The target is a DUF4143 domain-containing protein from Microbacterium.

Target sequence: MTVANLRVVGFVVSELLKQQARSEHEYDLFHFRDRDGIEVDIVVELRDGSVLAFEVKAGSTVKSEHFRGLRFLRDRLGDRFLGGYVLNTASRGVAFGDRLGALPISALSEL

Starting nanobody sequence: QVQLVESGGGLVQAGGSLRLSCAASGYTFNITAMGWYRQAPGKERELVAGIRISSGITYYADSVKGRFTISRDNAKNTVYLQMNSLKPEDTAVYYCAARDLLDRPMKYWGQGTQVTVSS

The predicted pose of the binder on its target:
């Protein structure tokens, strides 16, 4: 992970923690990493076991490889998986298959 | 993939204390919660205390609140149950349990450690 990506991940985690402190909804934040090298930057597990997942990228270009971990969680978790998103610096959201997409980092303010 | 090993059980007088340990080994990166269950003879297994790994949020059964404390040491992947002011009704086999993100029910279980509280 590049220095720029680390800074953006830190910002995203900080925003989620601020929202958690003010929210009536409880959730946990994790990093997911399995033995086969599948990795997802931010995983949010809600109280009911539902999952949102995020990959954080500093640039605006969306590549299919950015969704590798998100697809894994979607396929493995089935109905528990609510959505998986690449968060980047683009100004607009883009759908990227079933329950997957790319979103501006600013979209976190609406959680 | 994950093994849980309990220790610290034994015989203790009423009013005494014990500290149970549960060491997790194997691929523990995705463990999201751990807890302690107990089962006395003729009774159903019950959740005693739990801890969510990321948030640190704890749970306690009403029967142990104020007497038992669950804690963890992330560096060692170990969860502890400090049991104070023990009563004969706390006598049971205590089981450590854990779940990961991928499977909602407690997936991994230890072999259990006996706690016996004499009057």
């Amino acid at each position: 992970m590049t220095v720029a990506n680390l800074r953006v991940v830190g910002f995203v985690v900080s925003e989620l923690l601020k929202q958690q402190a003010r929210s009536e909804h409880e959730y946990d934040l994790f990093h997911f990493r399995d033995r086969d090298g599948i990795e997802v930057d931010i995983v949010v597990e809600l109280r009911d076991g539902s999952v949102l997942a995020f990959e954080v990228k500093a640039g605006s270009t969306v590549k299919s490889e950015h969704f590798r971990g998100l697809r894994f969680l979607r396929d493995r978790l089935g109905d528990r998986f609510l959505g998986g998103y690449v968060l980047n610096t683009a100004s607009r959201g883009v759908a990227f298959g079933d329950r997957l997409g790319a979103l501006p980092i600013s979209a976190l303010s609406e959680l | 993939q994950v093994q849980l090993v309990e220790s610290g059980g034994g015989l203790v007088q009423a009013g005494g204390s014990l500290r149970l340990s549960c060491a997790a080994s194997g691929y523990t990166f995705n463990i999201t919660a751990m807890g302690w269950y107990r089962q006395a003879p003729g009774k159903e297994r019950e959740l005693v205390a739990g801890i969510r790994i990321s948030s640190g949020i704890t749970y306690y059964a009403d029967s142990v609140k104020g007497r038992f404390t669950i804690s963890r040491d992330n560096a060692k992947n170990t969860v502890y149950l400090q049991m104070n002011s023990l009563k004969p009704e706390d006598t049971a086999v205590y089981y450590c349990a854990a779940r990961d993100l991928l499977d909602r029910p407690m997936k991994y279980w230890g072999q259990g450690t006996q706690v016996t509280v004499s009057s």

The structures and binding effects described here are computed predictions, and none has been measured.

## Mutant 1: F29S/L102M

In the starting binder, F29 of CDR1 lies against target H31, F32 and R33, while L102 of CDR3 meets target F32 and R76. The mutant ranks worse, and the starting design remains the parent sequence. The model cannot place it reliably on the target. Loss of the aromatic ring is a plausible cause, though the two replacements are not tested separately.

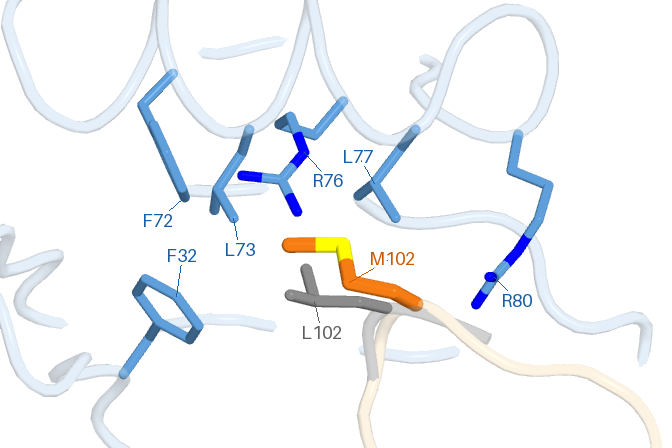
L102M beside target F32, F72, L73, R76, L77 and R80, with the old side chain gray, the new one orange and target residues blue. Each close-up shows one of several predicted models, with close polar atoms joined by dashes; the text follows the consensus of the predictions, so the two can differ.

## Mutant 2: T32S/A33V/M106P

Binder T32 touches target F30, whereas A33 and M106 have no lasting contact with the target. Predicted affinity is essentially unchanged, and the parent is kept. Serine still reaches F30, and the valine and proline stay out of contact, which may explain the tolerance.

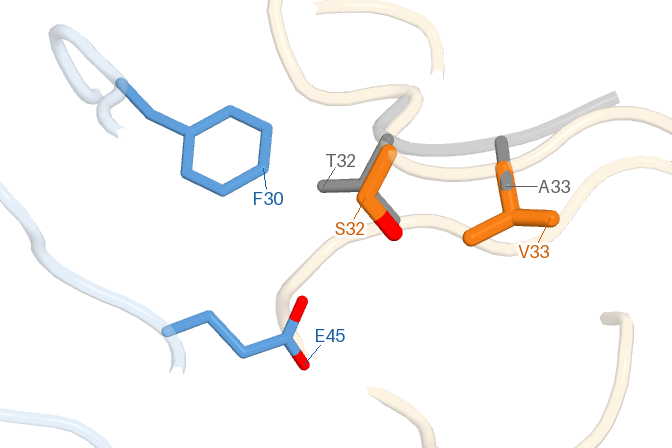
T32S and A33V with target F30 and E45.

## Mutant 3: T32R

The binder's small threonine against target F30 becomes a long, positively charged arginine. This mutant is predicted to bind better and becomes the parent sequence. R32 keeps the F30 contact. Binder R52 now lies against target E45 and hydrogen-bonds to the backbone of target L46, although binder Y27 and N30 give up some contacts. Arginine may suit the acidic surroundings, or help indirectly by settling CDR2 against the target.

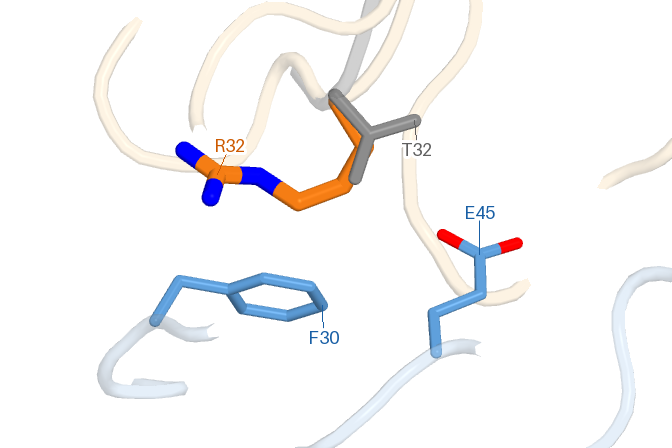
T32R with target F30 and E45.

## Mutant 4: R32T/R52Y/I57G

Binder R32 rests on target F30, and I57 on target E26 and Y27. Binder R52 forms salt bridges with target D28 and E45 and hydrogen bonds to the backbone of L46 and R47. By the model, the mutant is far less likely to bind, and it is set aside. No dependable structure emerges. Besides undoing T32R, it removes the charge that pairs with D28 and E45, a likely further cost.

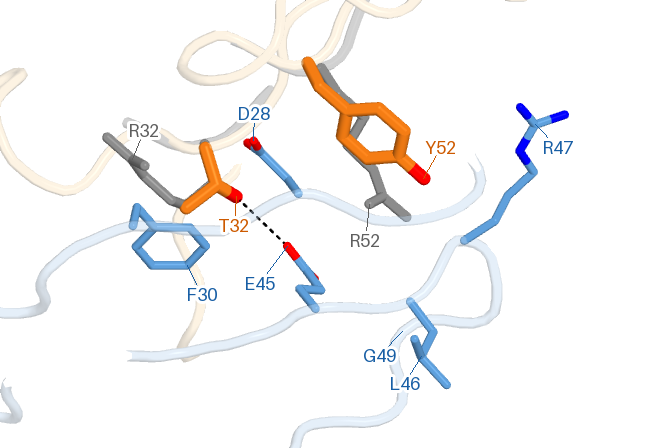
R52Y and R32T with target D28, F30, E45, L46, R47 and G49.

## Mutant 5: L101F

Binder L101 touches target F30, F32 and E45, and its backbone hydrogen-bonds to target R80. The mutant ranks about level with the parent sequence and is not adopted. The ring keeps these contacts and extends to target V43, V51, L73 and L77, a hydrophobic pocket between strands and a helix. Binder R52, however, loses its salt bridge to E45 and its hydrogen bond to target L46, which may offset the fuller packing.

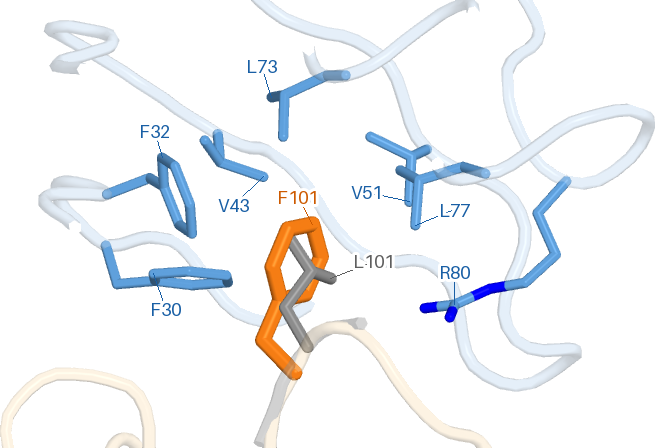
L101F among target F30, F32, V43, V51, L73, L77 and R80.

## Mutant 6: L101N

The same leucine, next to target F30, F32 and E45, becomes asparagine. Predicted affinity is far lower, so leucine stays. The model finds no convincing binding arrangement. Since the two side chains are similar in size, polarity is the probable cause: burying an amide strips it of water, and a hydrophobic pocket offers few hydrogen bonds in return.

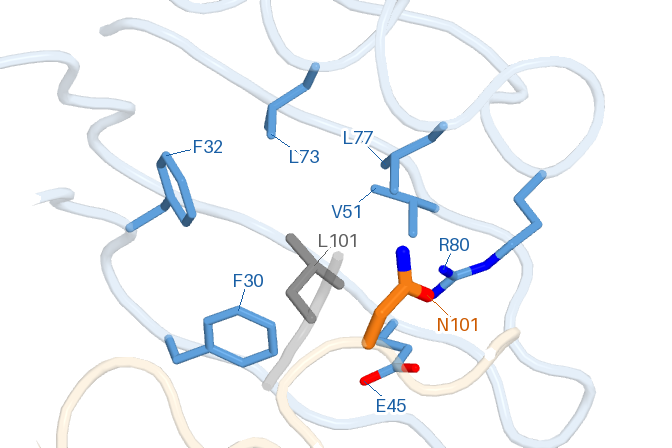
L101N, laid onto the parent's pose, with target F30, F32, E45, V51, L73, L77 and R80.

## Mutant 7: L101M

Methionine takes the place of the binder leucine that meets target F30, F32 and E45. The replacement is predicted to destabilize the complex and is dropped. M101 retains both phenylalanines and reaches target L73 and L77, but binder R52 loses its E45 salt bridge and binder L102 leaves target F72. Hydrophobicity alone seems insufficient, perhaps because a flexible chain costs more to immobilize and fills the pocket less fully than a ring.

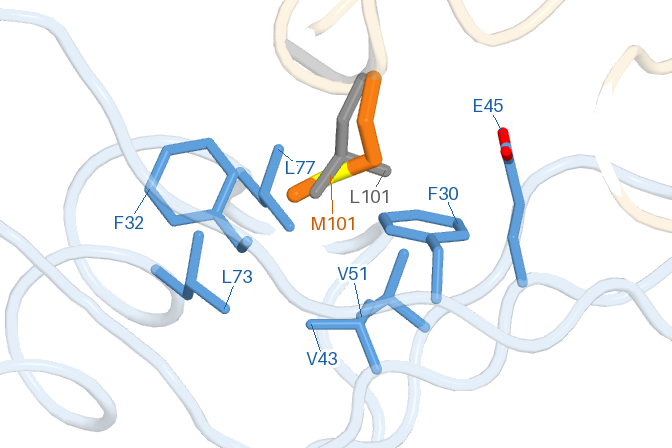
L101M among target F30, F32, V43, E45, V51, L73 and L77.

## Mutant 8: F29W/R32Y

In the parent sequence, F29 contacts target H31 and R33, and R32 contacts target F30. The mutant is predicted to bind far worse and is discarded. Its position on the target is too uncertain for contacts to be read. Bulky rings may crowd CDR1, and the missing arginine may add to the penalty.

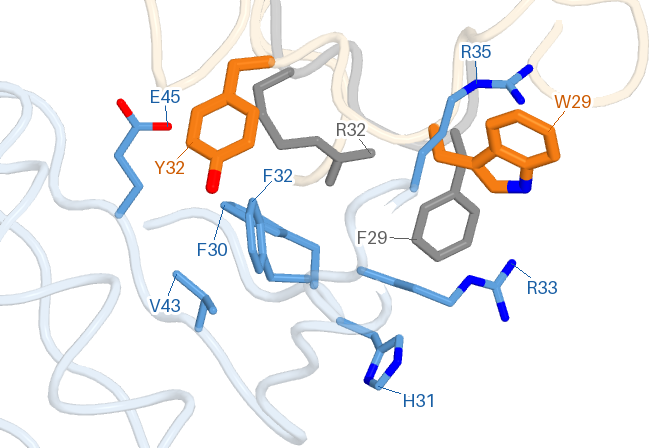
R32Y and F29W, laid onto the parent's pose, with target F30, H31, F32, R33, R35, V43 and E45.

## Mutant 9: R32A

The binder arginine lying on target F30 is cut back to a methyl group. The mutant ranks worse, and arginine is retained. Alanine still touches F30, but binder R52 loses its close fit to target E45 and its hydrogen bond to the backbone of target R47, while binder S55 sits less snugly on target D28. This roughly mirrors T32R and suggests that R32 helps position CDR2.

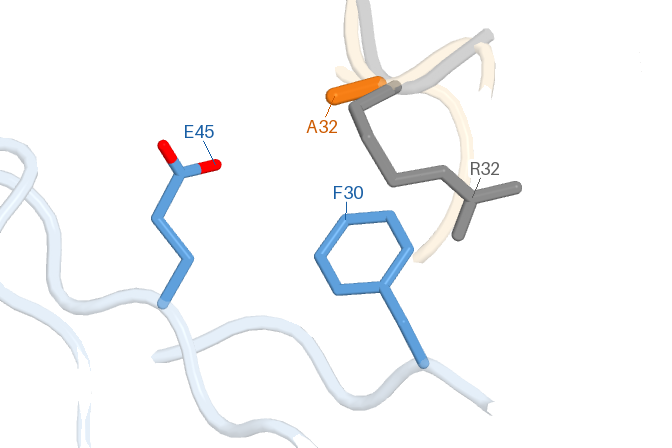
R32A with target F30 and E45.

## Mutant 10: R32F/I57N

These replacements alter binder R32, on target F30, and binder I57, on target E26 and Y27. Together they are predicted to destabilize the complex greatly, and neither is kept. There is no reliable pose to explain the loss. Both mutants with an aromatic residue at binder position 32 fare poorly, but each carries a second replacement that could share the blame.

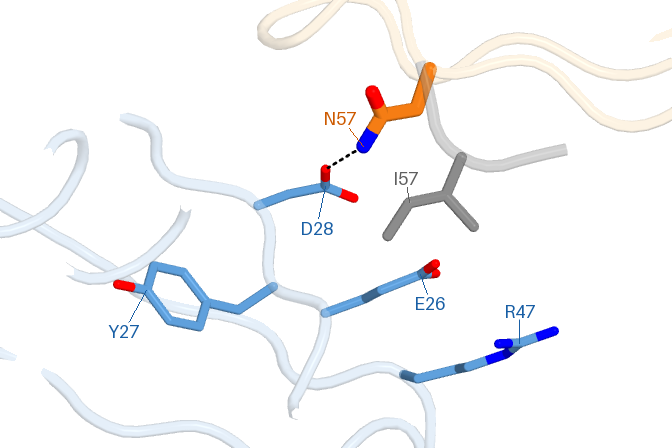
I57N with target E26, Y27, D28 and R47.

## Mutant 11: R52Y/I57N/T58Q

Binder R52 pairs with target D28 and E45, I57 rests on target E26 and Y27, and T58 grazes target R47. Predicted affinity is much lower, leaving the parent sequence in place. Y52 lies against D28 without the arginine's salt bridges or backbone hydrogen bonds, N57 only brushes target Y27, and Q58 has no consistent partner. The lost charge pairing probably contributes, though its share is not isolated.

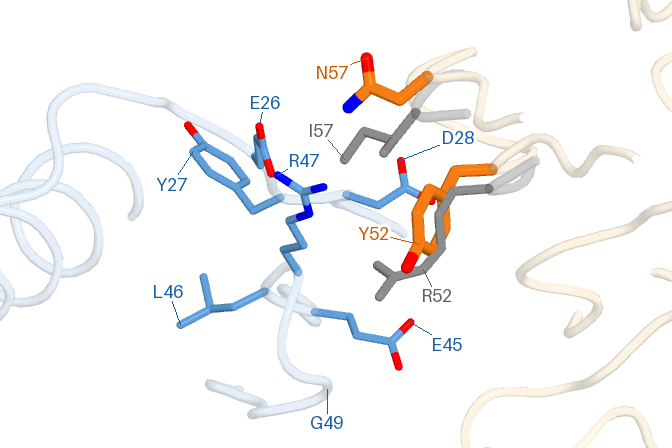
R52Y and I57N with target E26, Y27, D28, E45, L46, R47 and G49.

## Mutant 12: Y27K/L101M

Binder Y27 makes glancing contact with target R33 and R35, and L101 sits against target F30, F32 and E45. The mutant is less likely to bind, by the model, and is not carried forward. K27 brings a positive charge near target R35, while M101 again reaches target L73 and L77. Repulsion is plausible, but L101M alone already ranks worse, so the lysine's effect is uncertain.

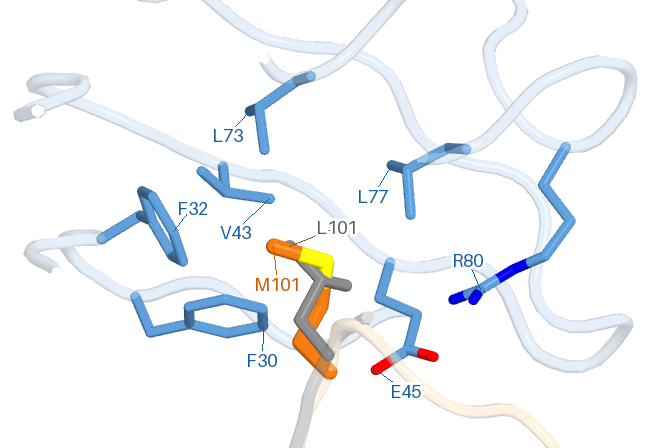
L101M with target F30, F32, V43, E45, L73, L77 and R80.

## Mutant 13: R52K/I57L/L101I

Binder R52 bridges target D28 and E45, I57 touches target E26 and Y27, and L101 occupies the pocket by target F30 and F32. The mutant ranks far worse, and the parent stands. K52 scarcely reaches the two acids, and L57 keeps only E26. I101 stays in the pocket, but binder L102 loses target F32. Each replacement preserves chemical class, so shape probably matters: lysine, for example, lacks arginine's reach and broad array of hydrogen-bond donors.

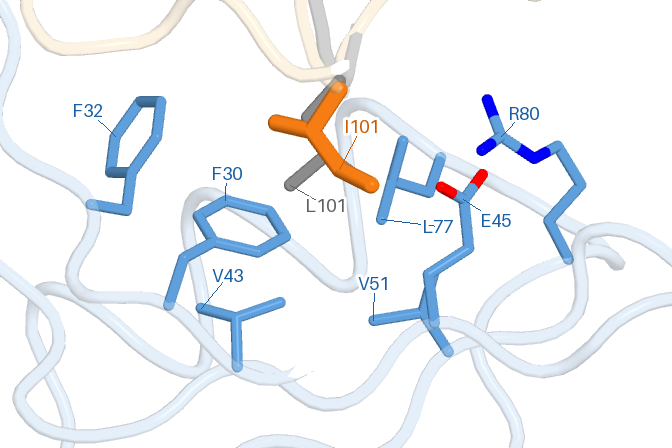
L101I with target F30, F32, V43, E45, V51, L77 and R80.

## Mutant 14: F29Y/S54G

Binder F29 lies against target H31 and R33, while S54 touches target D28 and hydrogen-bonds to the backbone of target L29. Predicted affinity is higher, and both replacements join T32R in the parent sequence. Y29 hydrogen-bonds to H31, whereas G54 only skims D28. The new hydroxyl may supply the gain, or glycine may let CDR2 bend more comfortably; the pair does not separate these effects.

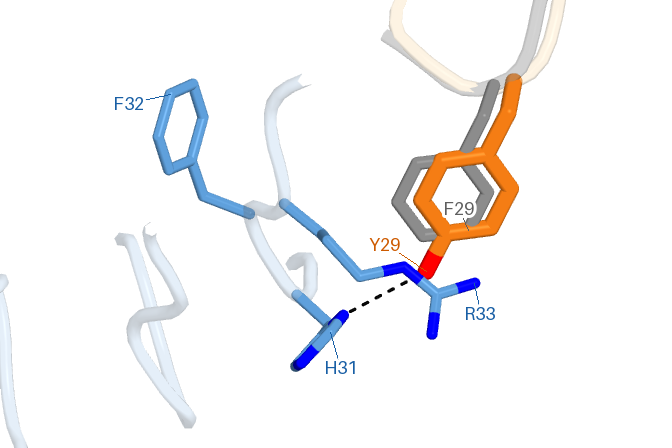
F29Y with target H31, F32 and R33.

## Mutant 15: I57V/L101F/P105G

Binder I57 contacts target E26 and Y27, L101 now meets target F30, F32, V43, E45 and L73, and P105 has no persistent target contact. The combination is predicted to stabilize the complex and becomes the parent sequence. F101 adds target V51 and L77, V57 just brushes E26, and G105 remains out of contact. Binder Y27 gains a hydrogen bond to the backbone of target R33, while binder R52 loses some contacts. Because L101F alone makes little difference in the earlier parent, any benefit from the ring probably depends on its companions or on F29Y/S54G.

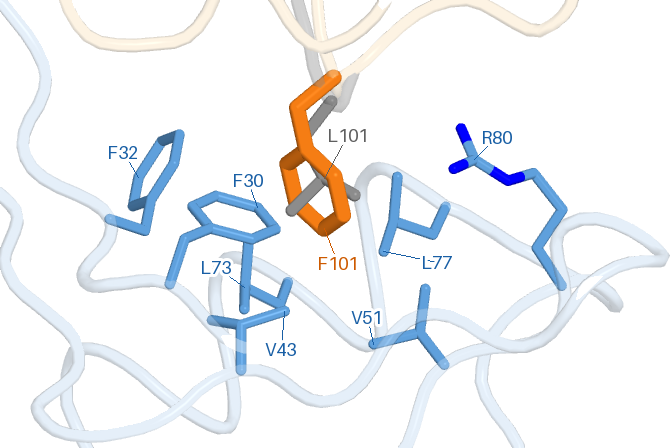
L101F among target F30, F32, V43, V51, L73, L77 and R80.

## Mutant 16: R99A/R104K

Binder R99 forms a salt bridge with target E45 and binder R104 with target D79, and both lie near the positive charge of target R80. The mutant is predicted to bind much worse, so both arginines stay. A99 loses touch with the target, and K104 meets R80 without pairing with D79. Binder R32 takes up a salt bridge to E45, apparently without making up the loss. The original ion pairs seem to outweigh any repulsion from R80.

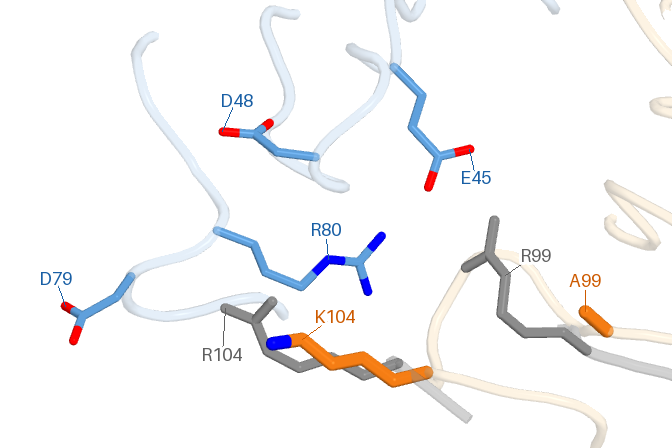
R104K and R99A with target E45, D48, D79 and R80.

## Mutant 17: Y29R/F101M/R104T

Binder Y29 rests on target H31 and R33, F101 fills the hydrophobic pocket, and R104 pairs with target D79. By the model, this mutant is less likely to bind, and the parent sequence is retained. R29 no longer touches H31, M101 misses target V43, E45 and V51, and T104 touches target R80 without a salt bridge to D79. Any of these losses could contribute.

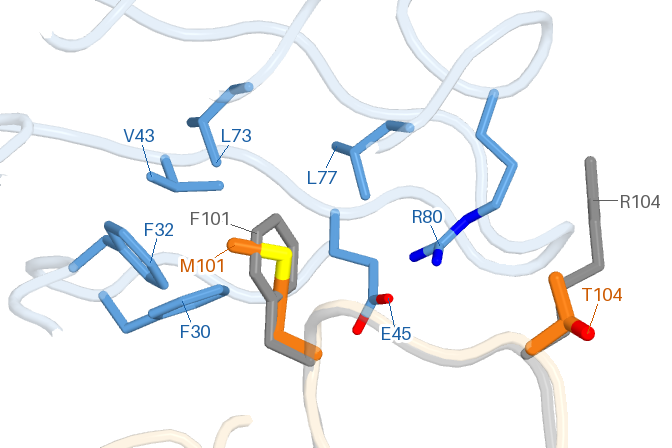
F101M and R104T with target F30, F32, V43, E45, L73, L77 and R80.

## What the target favors

The best design is mutant 15, which carries F29Y/T32R/S54G/I57V/L101F/P105G and is predicted to bind far better than the starting nanobody.

Final sequence: QVQLVESGGGLVQAGGSLRLSCAASGYTYNIRAMGWYRQAPGKERELVAGIRIGSGVTYYADSVKGRFTISRDNAKNTVYLQMNSLKPEDTAVYYCAARDFLDRGMKYWGQGTQVTVSS

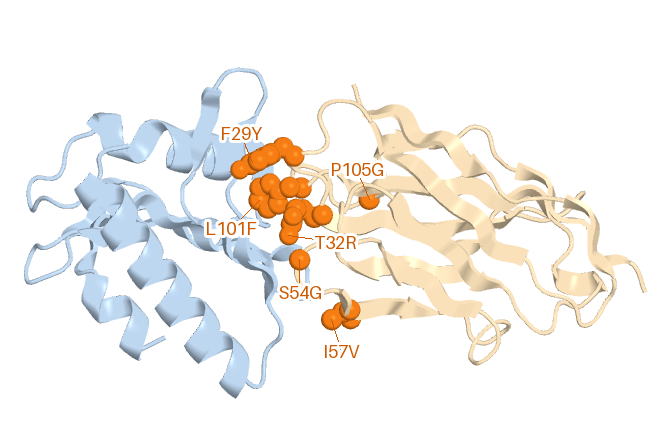
The whole final complex, with the target pale blue, the binder pale orange and the side chains that differ from the start as orange spheres.

The predictions favor a hydrophobic center flanked by arginines. Binder position 101 suits leucine or phenylalanine, with the ring reaching most of the pocket formed by target F30, F32, V43, V51, L73 and L77. Binder L102 extends this patch to target F72 and R76. Around it, binder R52, R99 and R104 pair with target D28, E45 and D79, respectively, and binder S55 also hydrogen-bonds to D28. Arginine at binder position 32, over target F30, is the only replacement shown to improve the ranking on its own. Elsewhere in CDR1, the model favors tyrosine or phenylalanine at 29 against target H31 and R33, with binder Y27 and N30 holding the backbone of R33.

The predictions argue most directly against asparagine or methionine at binder position 101 and against shortening R32. Combined replacements also caution against aromatic residues at 32, a positive charge at 27, and giving up the salt-bridging arginines, even for lysine.